The target is a transposase IS200-like domain-containing protein from Bacillaceae.

Target sequence: MSWRDDYKNQNYRSRRVLQIVNDHGDEMEIETISIKDHWHVIITICQEKHPFSEYLAEGIDHKSEKAAARKALKKLYQKAYPNQ

Starting binder sequence: SADDLSRAMKEFLRRVRREHGAFSPETLRAREQVAQLVERYAGSNGSATVTDDGSVTFDLRNITPAQAERLEAANEALARAQ

Predicted structure:
Amino acid sequence: MSWRDDYKNQNYRSRRVLQIVNDHGDEMEIETISIKDHWHVIITICQEKHPFSEYLAEGIDHKSEKAAARKALKKLYQKAYPNQ
Amino acid sequence: SADDLSRAMKEFLRRVRREHGAFSPETLRAREQVAQLVERYAGSNGSATVTDDGSVTFDLRNITPAQAERLEAANEALARAQ
């Protein structure tokens, strides 16, 4: 909740976006934000085949960007690849 | 084609998301605008579903060539207005 207000108002220390292709061949867009005393990672899977879905998940961690990313990725894969 | 149109609409959303952030007001509005375009121009032949977490799914497989042409033009106009 409160991080959404900081995000909307651009009250963050840094923001970075990068694009990679994952192990399923789908594009992923990784948004990493340092807000106050934690890391926030938002990952989007953009599927290039029918039904052309965009799946989105986020992760938060107080100390580690990598831990925030792992949390986001775990949730995201459950949404995008539920039979695995 | 319907696949090309789906890719174009997702590319628009990607550009907005990259510039403003996935949960910015601009990106939330863009998702709503794209969904409204699909509803308006594809009618019952297509759908765009936006969930609370920001996930989006398109199904344009059954749109007619005329619907596709109009939707493509509308999406291009929307993208240019950004």

All structures and mutational effects described here are computational predictions, not experimental measurements.

## Variant 1: S44->P, S55->D

Relative to the starting design, S44->P with S55->D is predicted to strengthen association with the target. Binder loop position 44 makes no persistent contact as either residue. On the binder's second strand, D55 retains serine's hydrogen bond to the target L56 backbone, packs against target Y55 and K79, and forms a salt bridge with K79. This charge pairing plausibly helps, although it is not tested apart from the proline. Both mutations enter the baseline.

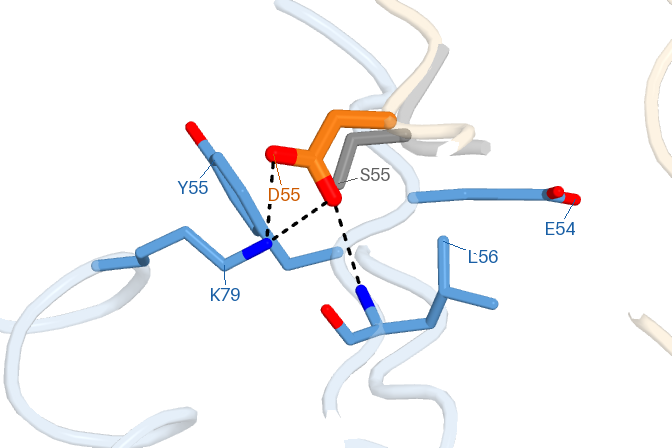
S55->D beside target E54, Y55, L56 and K79, with the old side chain gray, the new one orange and target residues blue. Only one of the repeated predictions is pictured each time, with dashes for its possible hydrogen bonds; the text counts only contacts that most of the models share.

## Variant 2: E11->R

Swapping in E11->R is expected to give a weaker binder. Neither side chain at this first-helix position consistently touches the target, so the contacts do not explain the decline. The baseline keeps E11.

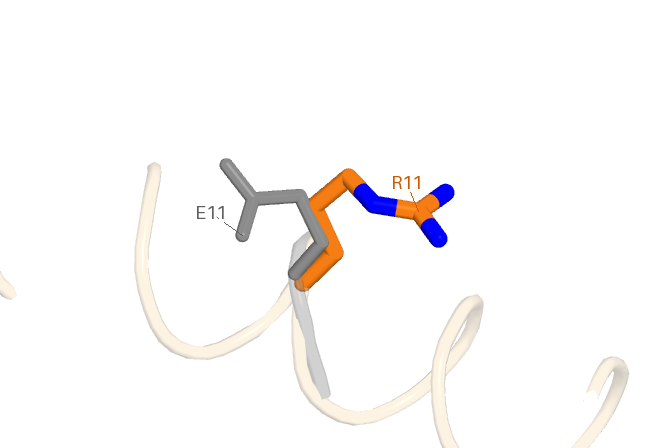
E11->R, with no target residue close enough to be drawn.

## Variant 3: R14->Y, A22->R

The complex bearing R14->Y and A22->R is likely much looser than the baseline complex. Tyrosine trades the first-helix arginine's salt bridges with target E27 and E29 for packing against target C46 and E54. In the following loop, R22 gains a hydrogen bond to target T44 but loses alanine's backbone bond to target E31, while binder F23 loses contact with target W3. Lost charge pairing and a disturbed loop may both contribute. Neither mutation is kept.

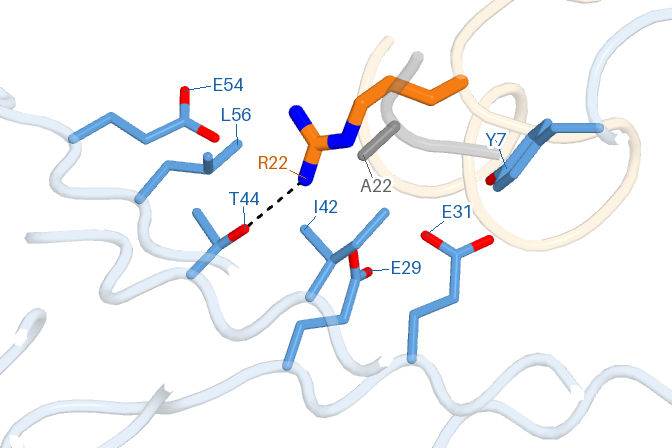
A22->R near target Y7, E31 and T44.

## Variant 4: R17->H, G21->N

Compared with the baseline, R17->H with G21->N greatly weakens the predicted association. No reliable bound arrangement emerges. The baseline's first-helix R17 forms salt bridges with target E29 and E54, which the shorter, mostly neutral histidine is unlikely to reproduce. Loop residue G21 only grazes target Y7, R15 and E31, where a side chain might not fit. Both mutations are discarded.

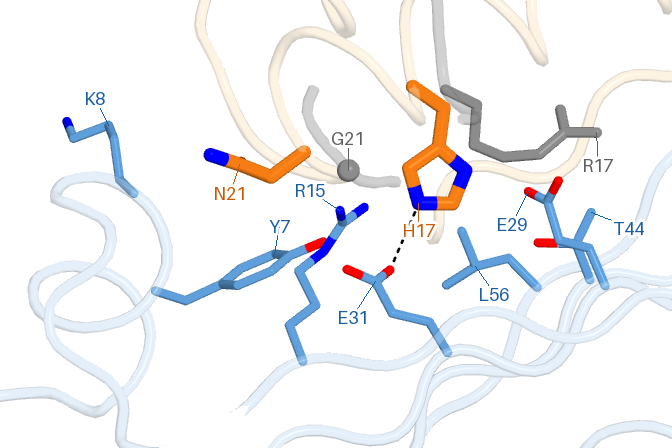
R17->H and G21->N with target Y7, R15, E29, E31 and T44.

## Variant 5: V56->H, F58->V

Introducing V56->H and F58->V should leave a weaker binder, according to the prediction. Both lie on the binder's second strand. H56 preserves backbone pairing with target E54 and adds another hydrogen bond to it, but V58 loses phenylalanine's backbone bond to target P51. Frayed strand pairing may outweigh the added bond. The baseline is unchanged.

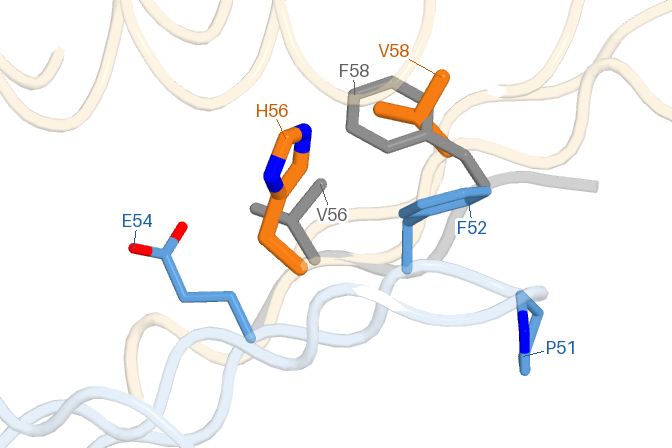
V56->H and F58->V beside target P51, F52 and E54.

## Variant 6: D55->Y

With D55->Y, the modelled complex is much looser than the baseline. The tyrosine packs against target E54 but gives up the salt bridge to target K79 and the hydrogen bond to target L56. Binder V56 and T57 also lose hydrogen bonds to target E54 and S53, suggesting that a bulky ring disrupts the adjoining strand. D55 stays.

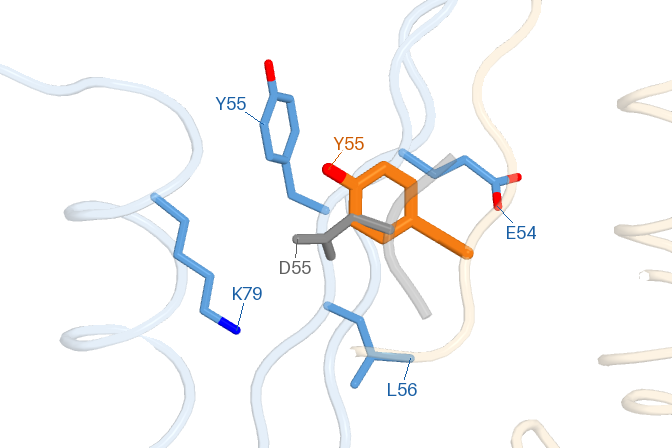
D55->Y among target E54, Y55, L56 and K79.

## Variant 7: S6->T, R17->G

Relative to the baseline, S6->T with R17->G weakens the computed association. In the first helix, T6 rests against target F52 as serine does. G17 forfeits the salt bridges to target E29 and E54 and the packing on target T44. Glycine also tends to destabilize helices, making it the likelier cause. Neither mutation is retained.

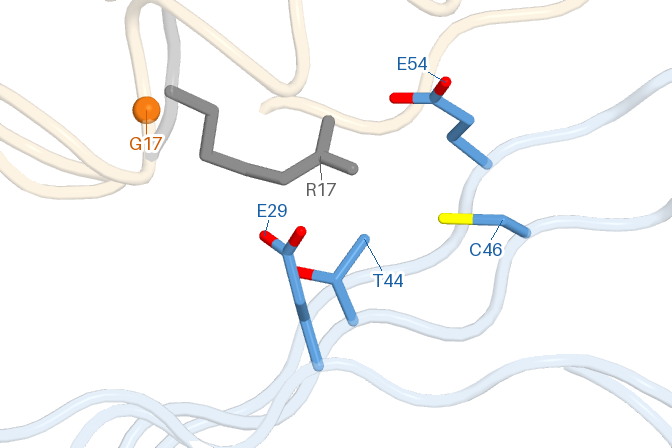
R17->G near target E29, T44 and E54.

## Variant 8: R7->A, L13->E

Substituting R7->A and L13->E is predicted to yield a weaker binder. Both sit in the first helix. Alanine loses most of arginine's packing against target F52, while E13 places a negative charge near target E54, which leucine only brushes. Reduced packing and repulsion are both plausible costs. The pair is dropped.

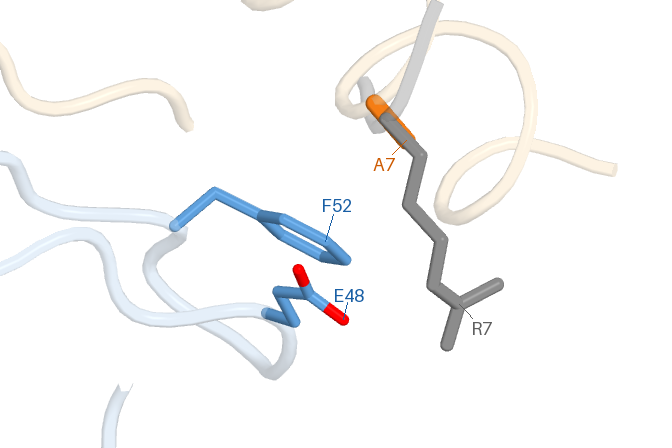
R7->A near target E48 and F52.

## Variant 9: D3->W, R17->M

The complex carrying D3->W and R17->M is likely far looser than the baseline. Near the binder's N-terminus, W3 packs on target F52, as aspartate already does. Uncharged M17 cannot form salt bridges and only skims target E29, T44 and E54. Every replacement of R17 so far accompanies a decline, consistent with a need for positive charge, though each comes with a second mutation. The baseline stands.

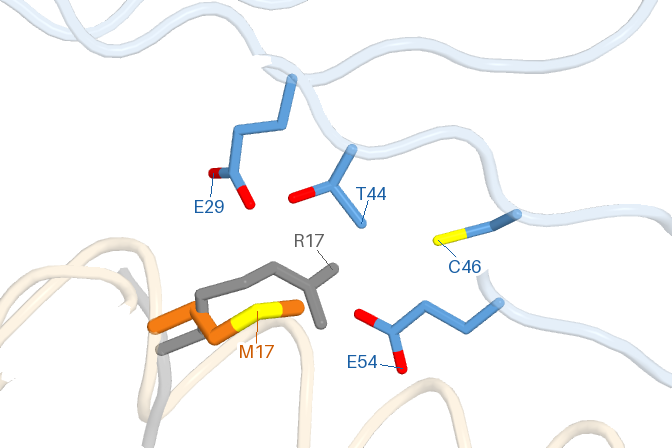
R17->M near target E29, T44 and E54.

## Variant 10: D55->K

Against the baseline, D55->K sharply weakens the predicted association. Lysine still packs on target Y55 but loses the bonds to target L56 and K79. Together with the serine and tyrosine results, this suggests that the site prefers a short hydrogen-bond acceptor, ideally one whose charge complements K79. D55 is retained.

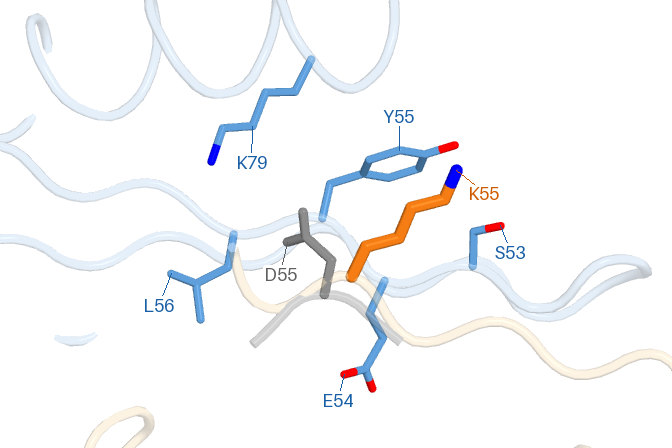
D55->K beside target Y55, L56 and K79.

## Variant 11: K10->M

Swapping in K10->M is expected to produce a stronger binder. The first-helix lysine hydrogen-bonds to the target Q47 backbone and packs on target F52 and E54. Methionine gives up that bond but packs more broadly, against target C46, E48, F52, S53 and E54. Binder R7 also gains a salt bridge to target E48. A flexible, nonpolar chain probably suits the surface around C46 and F52 better than a charge that must shed water. M10 joins the baseline.

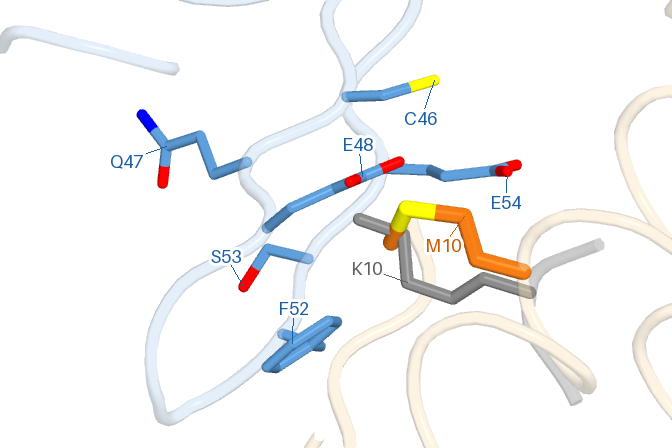
K10->M among target C46, Q47, E48, F52, S53 and E54.

## Variant 12: V56->K

The complex with V56->K is likely looser than the new baseline. K56 keeps the backbone pairing and adds a salt bridge with target E54, but binder D53 loses its salt bridge to target K79, and binder M10 and F23 lose some packing. As with histidine, an extra bond to E54 brings no net gain, perhaps because valine better supports the strand. V56 remains.

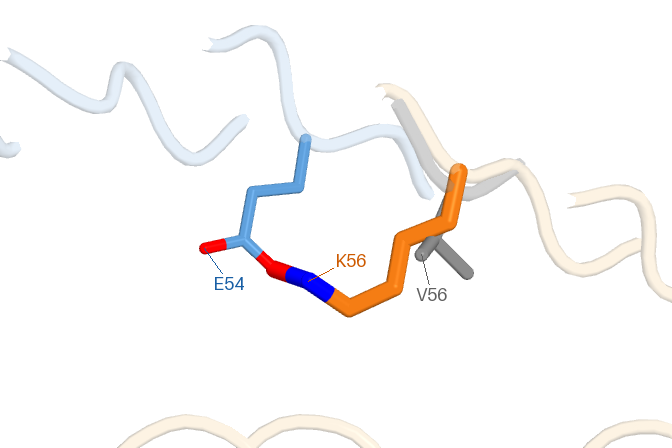
V56->K beside target E54.

## Variant 13: G21->V, A22->E

Relative to the baseline, G21->V with A22->E greatly weakens the modelled association. The binder cannot be placed reliably. In the baseline loop, the A22 backbone hydrogen-bonds to target Y7 and E31. Glutamate could repel E31, and valine could block a conformation open to glycine, but the effects cannot be separated. Neither is carried forward.

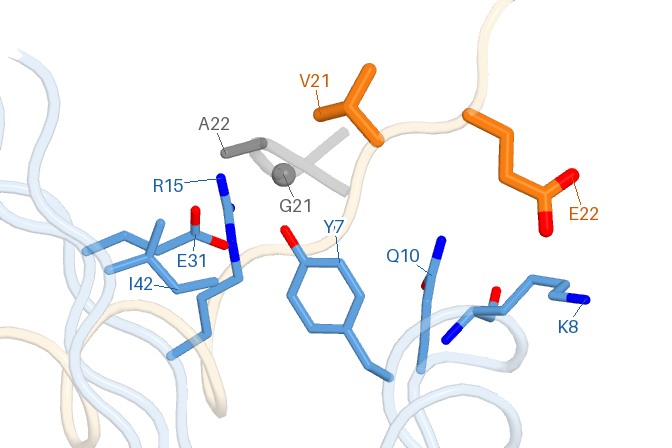
G21->V and A22->E, laid onto the baseline pose, near target Y7, R15 and E31.

## Variant 14: D3->Y, S6->W

Installing D3->Y and S6->W is predicted to leave a much weaker binder. Y3 exchanges a hydrogen bond to target H50 for packing on target F52. W6 extends beyond serine's F52 contact to target C46 and E48, while binder M10 loses its contact with E48. The rings may crowd a patch that methionine already fills. Both are rejected.

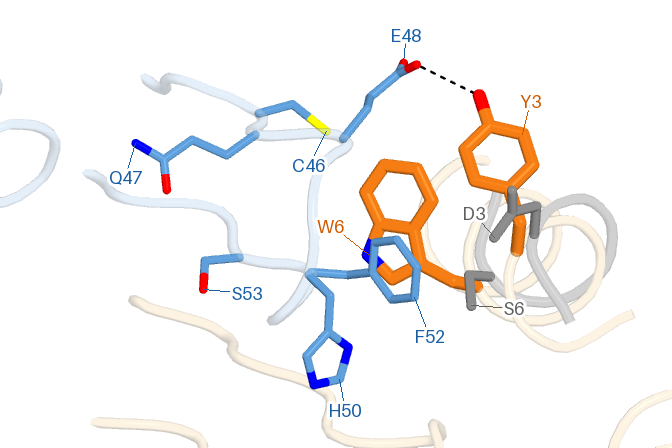
D3->Y and S6->W around target C46, E48, H50 and F52.

## Variant 15: M10->R, I63->L

The complex containing M10->R and I63->L is likely looser than the baseline. R10 forms a salt bridge with target E48 and, like the original lysine, bonds to the target Q47 backbone, but it loses packing on target F52 and S53. Binder loop position 63 has no lasting contact either way. The result fits a nonpolar preference at position 10, although an indirect effect of L63 remains possible. The baseline keeps M10 and I63.

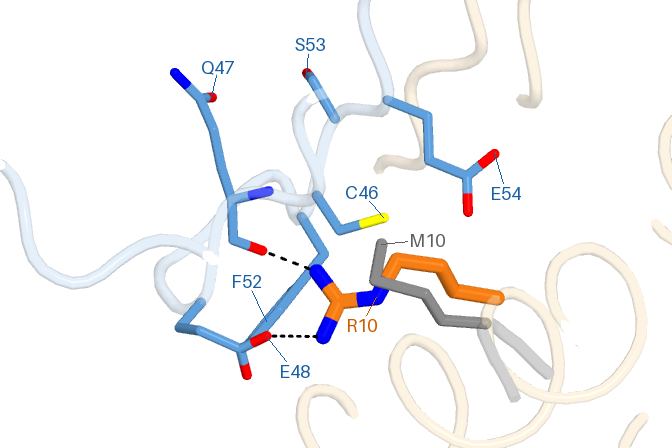
M10->R among target C46, Q47, E48, F52 and E54.

## Variant 16: E11->R, D59->N

Compared with the baseline, E11->R with D59->N strengthens the predicted association. R11 only grazes target E48, and second-strand N59 loses aspartate's marginal contact with target H50 and P51. Binder R7 exchanges its salt bridge with target E48 for a bond to that residue's backbone and regains packing on target F52. These shifts do not clearly explain the gain. A more positive binder may suit the acidic surface, but E11->R alone is unfavorable in the earlier K10 background, so neither mutation can be credited individually. Both are kept.

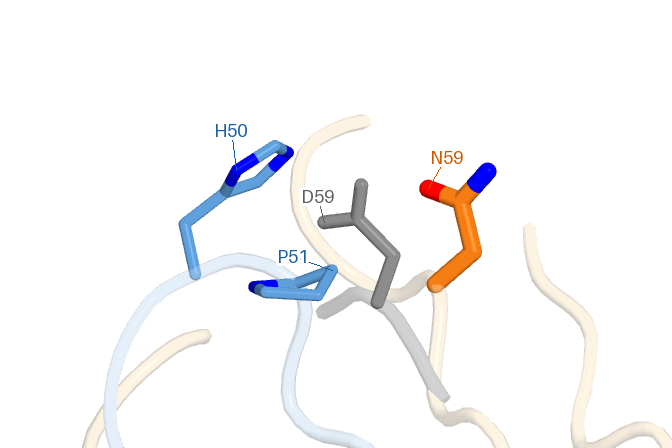
D59->N near target H50 and P51.

## Final design

Variant 16 is the best design overall and is predicted to bind far better than the start, with a confidently modelled interface. It carries K10->M, E11->R, S44->P, S55->D and D59->N.

Final binder sequence: SADDLSRAMMRFLRRVRREHGAFSPETLRAREQVAQLVERYAGPNGSATVTDDGDVTFNLRNITPAQAERLEAANEALARAQ

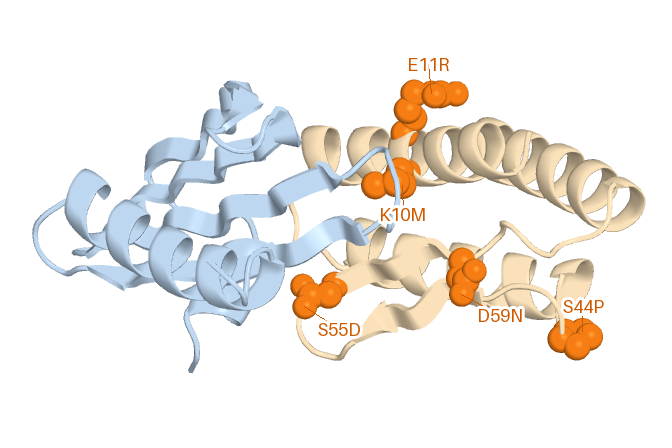
The final complex, with the target pale blue, the binder pale orange and side chains that differ from the start as orange spheres.

## What the predictions favor

On the binder's first helix, the predictions favor methionine at position 10 against target C46 and F52, flanked by small residues at 3 and 6 and a long arginine at 7. Binder R14, R17 and R18 supply positive charge to target E27, E29, E48 and E54. The following loop appears to need compact G21 and A22, next to the aromatic F23, which packs among target W3, Y7, I42 and L56. Binder D53 and D55 pair with target K79, while V56 and F58 maintain backbone pairing with target E54 and F52.

The predictions disfavor bulky or positive residues at binder position 55 and charged residues at 10. Mostly on the evidence of paired mutations, they also argue against removing R14 or R17, enlarging positions 21 and 22, and placing aromatic rings at 3 and 6. An added salt bridge is not expected to help when it costs neighboring contacts.